# Side chains at the interface of a CyaY minibinder

A tryptophan lies among the strands that form this binding site, offering a broad aromatic surface in largely polar surroundings. It belongs to our target, the iron donor protein CyaY from Acidobacteriota.

Target sequence: MLDELTFRRHADAAIESLKKSLILAEESNGDFEAEEQNGVLNILFEEPPAKFVITPNTPARQIWISALSTSFKLDWSDSAQDFVSAKDSLALKPLVAKLINQHLGEETVTLV

Starting minibinder, 70 residues: SEEEKEALRKAMEAVQYALQILADIYNEKINEAKEQGYSDEEVEELKAALKGIIFGAIDLVEALQEAIDQ

Structure prediction before any mutation:
Amino acid sequence: MLDELTFRRHADAAIESLKKSLILAEESNGDFEAEEQNGVLNILFEEPPAKFVITPNTPARQIWISALSTSFKLDWSDSAQDFVSAKDSLALKPLVAKLINQHLGEETVTLV
Amino acid sequence: SEEEKEALRKAMEAVQYALQILADIYNEKINEAKEQGYSDEEVEELKAALKGIIFGAIDLVEALQEAIDQ
């Protein structure tokens, strides 16, 4: 199991990087808003209304996502140097981009 | 049965809606604790406790989806 301090460092960096990418995407697409507070990153939609919730689960050593009436749990991958969903075969940013696009019914959002 | 699957879908949607509310309550309670002068350590303990509720809701959504998929 990844030690707690190392997990926290990876997760904090991943969430910060994701937040920055969301803010950039929000500027070019006004259909959602990203808000991070107290270690929980929310993605807010008005049309249709929804909230995605993204936060590290330190006991599980995973990043957990609630979106589109389902959940996603990502493990740190040393080979990818990123959090990856084995179920979806996607890293954090591609997965979140896919979920945003599914919610909005478009294919315009990319998170870099 | 299809009736049971529809009831499970409605339950899953209700839990998802509650999870959105829980995320707002989480921030409210953490911010209140900081305003009341809780130490950084006490705030982190409160975050962990309140996140446990959020994680339980996420697990429940997953369990309901698995029940639908049988």

All structures and effects described here are computed predictions, untested by experiment.

In the starting design, helix 2 of the binder covers that tryptophan, W64, while helix 1 runs from the target's S66 and S69 to its loop residue N38. Note that both chains have a K51.

## Round 1: F55N

F55N is predicted to make the design bind the target worse. In helix 2, the binder's F55 rests against target residues T55, N57 and W64. With asparagine there, the binder cannot be placed reliably on the target. A small polar amide is probably a poor substitute for a ring that covers part of the tryptophan. We keep the starting design.

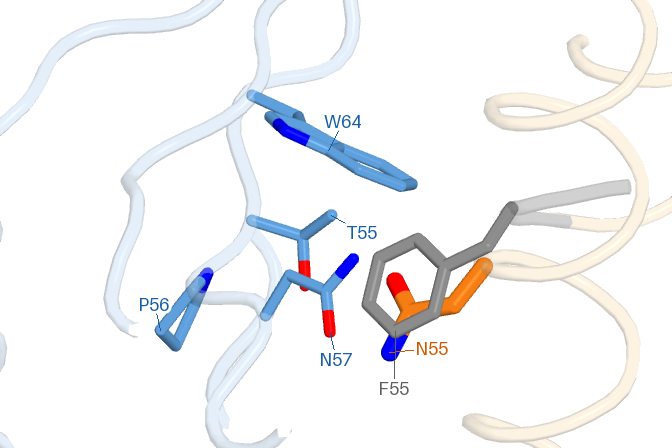
F55N, with the old side chain in gray, the new one in orange, and target residues T55, P56, N57 and W64 in blue. These views use one predicted model apiece and draw its polar contacts as dashes; a bond that most other predictions lack is treated as absent in the text.

## Round 2: N27H

One would expect the N27H variant to bind more weakly than the starting design. N27, in helix 1, lies against the target's Q37 and hydrogen-bonds to its N38. Histidine can also form hydrogen bonds, but its ring is bulkier and presents them at different angles. That may matter here, although the modelled complex is too uncertain to show it. N27 stays.

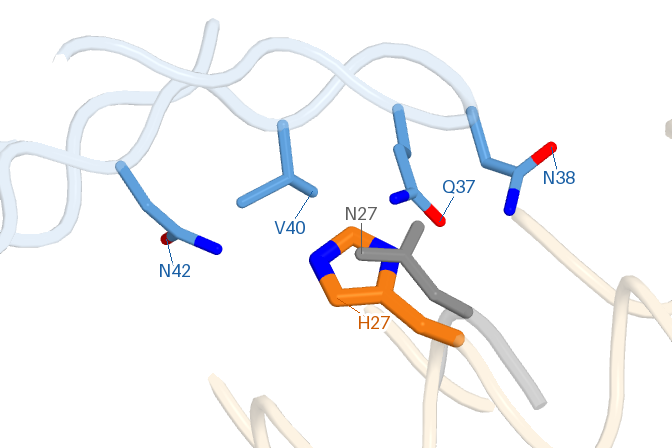
N27H beside target residues Q37, N38, V40 and N42.

## Round 3: I58M

As a result of I58M, predicted affinity increases. Isoleucine at this helix 2 position touches the target's W64 and S66. Methionine keeps both, reaches V53 and I65 as well, and adds a backbone hydrogen bond with S71. Its longer, unbranched chain plausibly settles along the strands where isoleucine falls short. This variant becomes the best design so far.

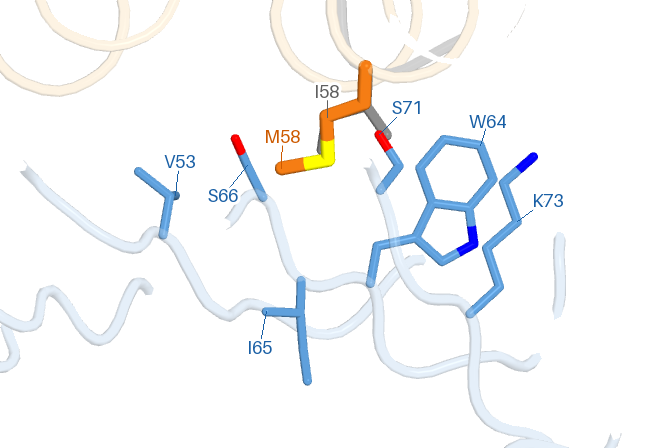
I58M among target residues V53, W64, I65, S66, S71 and K73.

## Round 4: K51R

K51R makes the modelled binding far worse. The binder's K51, in helix 2, lies along target T55 and hydrogen-bonds both to it and to the backbone of P56. Arginine makes the same contacts, so these do not explain the loss. Evidently, preserving the charge and the partners does not guarantee an equivalent residue. We retain the lysine.

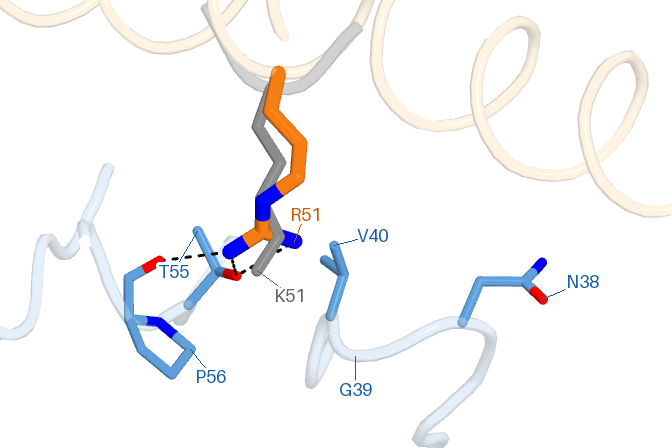
The binder's K51R edit with target residues N38, G39, V40, T55 and P56.

## Round 5: Y26F

Compared with the best design so far, the Y26F variant is expected to bind more weakly. Y26, in helix 1, sets its ring against the target's N38 and V40 and hydrogen-bonds to the N38 backbone. Phenylalanine preserves the packing but lacks the hydroxyl, and the bond disappears. That bond is the likely source of tyrosine's advantage, and Y26 stays.

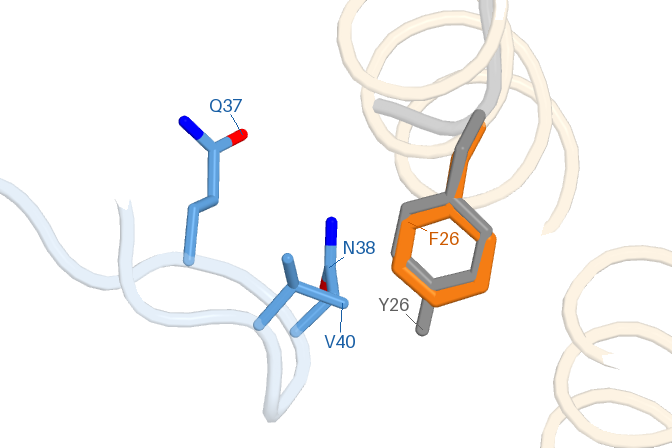
Y26F next to target residues Q37, N38 and V40.

## Round 6: I30Y

With I30Y, computed affinity falls sharply. I30, one turn further along helix 1, also leans on the target's N38. The tyrosine variant yields no dependable binding arrangement. Several binder side chains already gather around N38, so a reasonable guess is that a large ring crowds them. The edit is dropped.

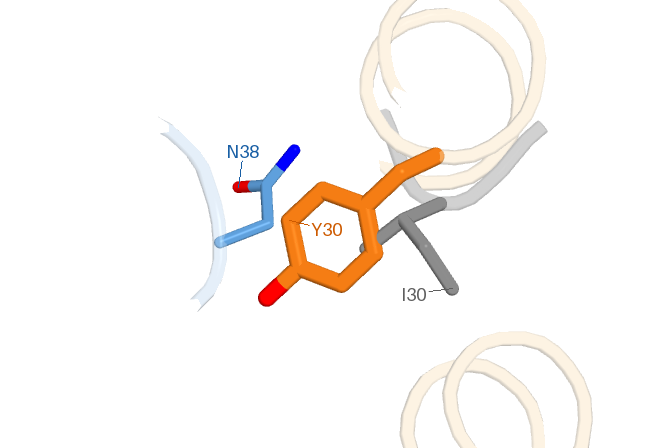
I30Y and the target's N38.

## Round 7: N27H

N27H, now made on the design carrying M58, is predicted to worsen binding again. This time the contacts can be read. Histidine gives up asparagine's hydrogen bond to target N38, bonds instead to N42 and the Q37 backbone, and touches Q37 and V40. Elsewhere, the binder's L19 loses contact with target S66. The new interactions apparently fail to repay what is lost, so we keep N27.

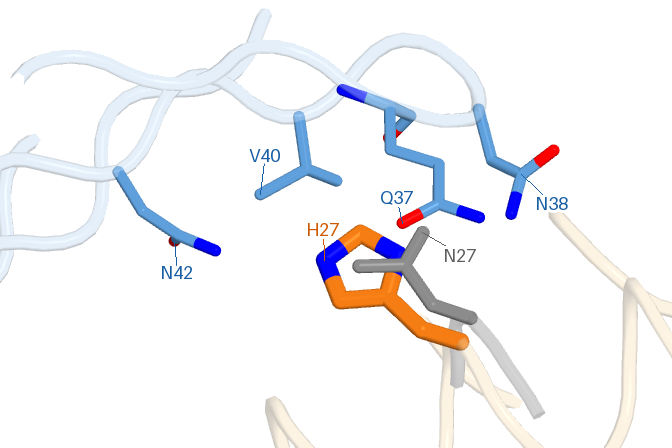
N27H with target residues Q37, N38, V40 and N42.

## Round 8: M12K

One would expect the M12K variant to bind more tightly than the best design so far. Position 12 sits in helix 1 at the edge of the interface, where methionine and lysine alike only graze the target's S69. The contacts therefore leave the gain unexplained, though a charged side chain may suit a peripheral position better than a hydrophobic one. M12K is carried forward with I58M.

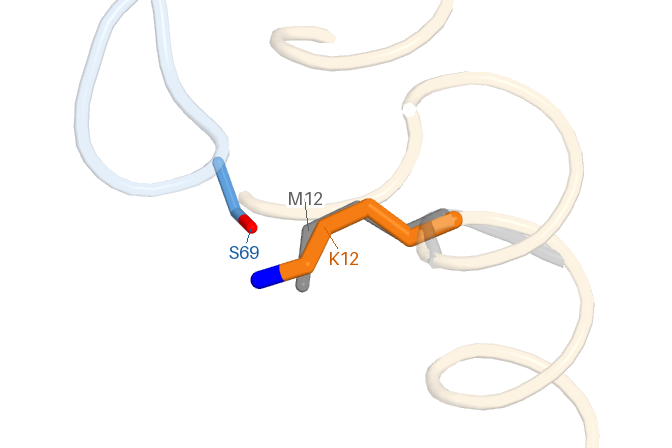
M12K near the target's S69.

## Round 9: K51V

As a result of K51V, predicted affinity decreases greatly. Valine's short hydrocarbon side chain cannot reproduce the binder lysine's hydrogen bonds to target T55 and the P56 backbone. It is also less at home in a helix. Either could contribute, but the variant has no trustworthy modelled complex to inspect. The lysine remains.

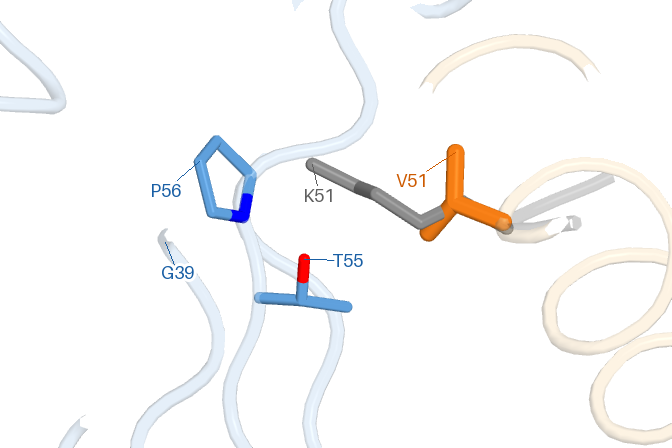
The binder's K51V edit with target residues G39, T55 and P56.

## Round 10: M58Y

M58Y is predicted to make the design bind far worse. In the best design so far, M58 contacts the target's W64, I65 and S66 and has its backbone hydrogen bond with S71. Tyrosine loses that bond but keeps the packing, adds T55, and hydrogen-bonds to T55 and the backbones of V53 and W64. Binder residues K12, L19 and Q20 gain contacts too.

Meanwhile, the binder's K51 loses its hydrogen bond to target T55. One reading is that the rigid ring intrudes on the lysine's partner, at a cost the added contacts cannot cover. We keep M58.

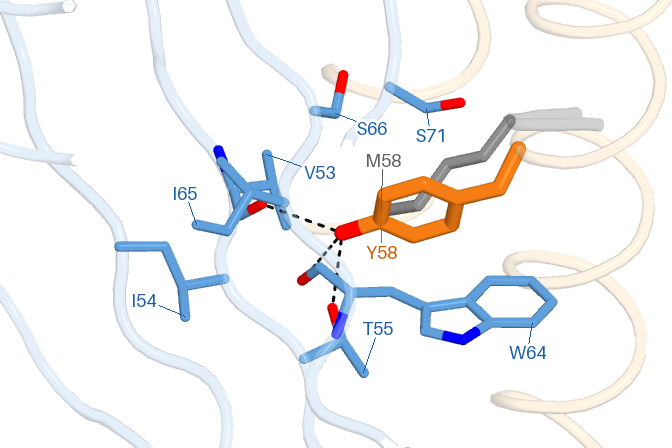
M58Y among target residues V53, I54, T55, W64, I65, S66 and S71.

## Round 11: I30V

The I30V variant is expected to bind about as tightly as the best design so far. Valine, one carbon smaller than isoleucine, still rests on the target's N38, although the backbone hydrogen bond between binder M58 and target S71 is lost. Taken with I30Y, this suggests that position 30 accepts a little trimming more readily than a large ring. With nothing gained, I30 stays.

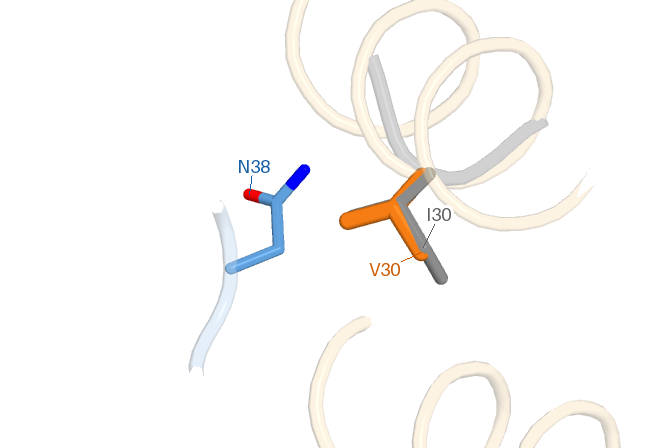
I30V and the target's N38.

## Round 12: K47T

With K47T, computed affinity drops steeply. The binder's K47 reaches from helix 2 to lie against target N38, without a salt bridge. Threonine may be too short to do so, or its branching may strain the helix. Both ideas are tentative, because the variant's position on the target is uncertain. K47 is retained.

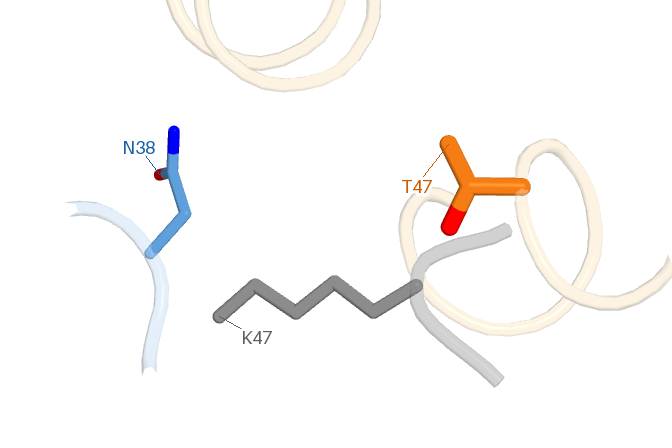
K47T, laid onto the earlier design's pose, beside the target's N38.

## Round 13: M58V

M58V makes the modelled binding much worse. Of methionine's target partners, W64, I65, S66 and S71, valine keeps only W64. The binder's I54 now touches W64 too, but its Q16 and L19 lose their contacts with target S66, and its F55 loses T55. Methionine outperforms valine, isoleucine and tyrosine here, which suggests a need for both reach and flexibility. It stays.

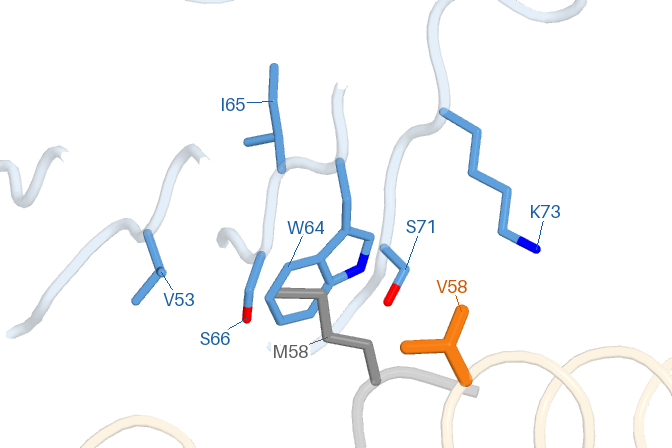
M58V among target residues V53, W64, I65, S66, S71 and K73.

## Round 14: K51T

One would expect the K51T variant to bind far more weakly than the best design so far. Despite its hydroxyl, threonine makes no lasting contact with the target, so the links to T55 and P56 vanish. A contact gained between binder L19 and target V53 does not compensate. Short reach could explain threonine and valine, while the arginine result hints that the shape of the tip also matters. We again keep lysine.

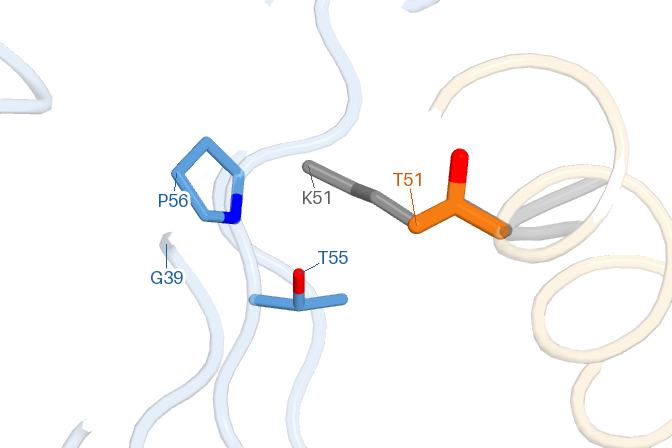
The binder's K51T edit with target residues G39, T55 and P56.

## Round 15: Q16G

As a result of Q16G, predicted affinity increases greatly. Q16, in helix 1, hydrogen-bonds to the target's S66 and lies against S69. Glycine merely brushes S69, and the binder's L19 also loses its packing against S66.

The gains appear further along the helix. Binder Q20 now meets target A50 and hydrogen-bonds to the backbone of target K51, while binder A23 settles against V53. Removing the glutamine side chain may let helix 1 sit better on the strands, outweighing both the lost bond and glycine's usual cost in a helix. Q16G is carried forward.

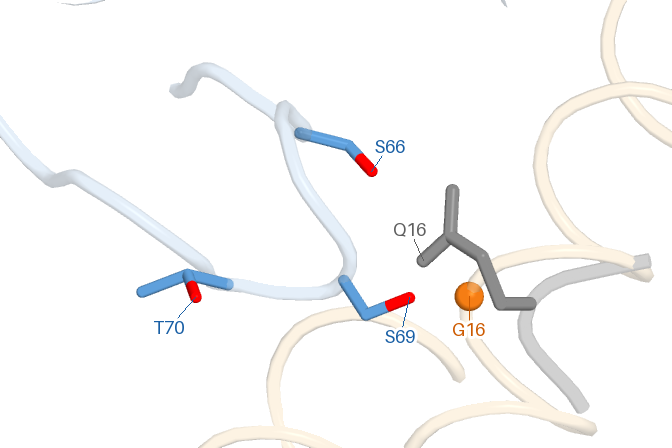
Q16G near target residues S66, S69 and T70.

## Round 16: L19M

L19M is predicted to make the design bind worse. By now L19, in helix 1, only skims the target's V53 and S66. Methionine packs against both, but the binder's M58 loses the contact with V53 that it has in the best design so far. The two methionines may be competing for the same surface. L19 stays.

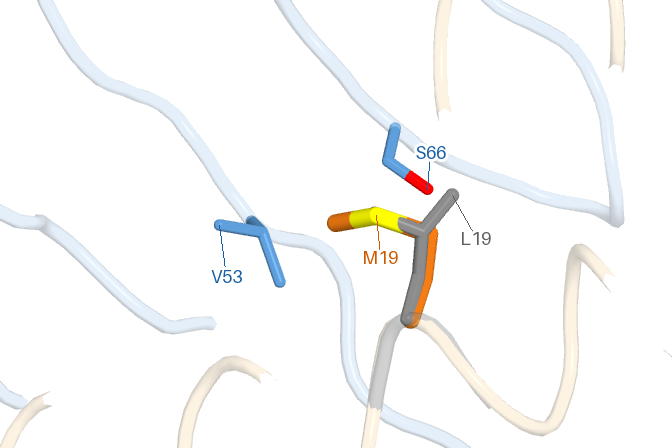
L19M beside target residues V53 and S66.

## What this target wants from a binder

The best design overall is M12K+Q16G+I58M. It is predicted to bind far better than the start, and its interface is modelled with confidence.

Final sequence: SEEEKEALRKAKEAVGYALQILADIYNEKINEAKEQGYSDEEVEELKAALKGIIFGAMDLVEALQEAIDQ

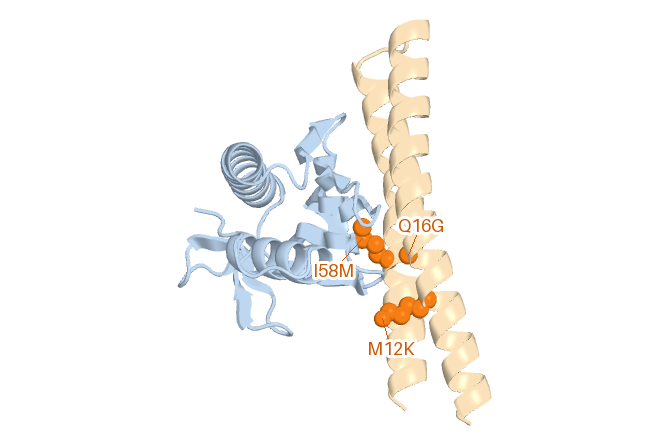
The whole final complex, with the target in pale blue, the binder in pale orange, and the side chains that differ from the start as orange spheres.

Over the target's strands, the predictions favor hydrophobic cover for W64, with phenylalanine at binder position 55 and flexible methionine at 58. They strongly prefer lysine at binder position 51, bonding to T55 and the P56 backbone, over arginine, valine or threonine. Salt bridges join binder D24 to target K51, and binder D59 and E62 to target K73, although no round tests them.

Around the target's N38, they favor a binder with tyrosine's hydroxyl at 26, asparagine at 27, a compact aliphatic residue at 30 and a long lysine at 47. Toward the start of helix 1, they favor lysine over methionine at 12, glycine over glutamine at 16 and leucine over methionine at 19.

The predictions argue against tyrosine at binder positions 30 and 58, and against short side chains at 47, 51, 55 and 58. They also caution against judging an edit by its own contacts alone, since a side chain that gains contacts can cost its neighbors theirs, and one that gives them up can help the rest of the helix fit.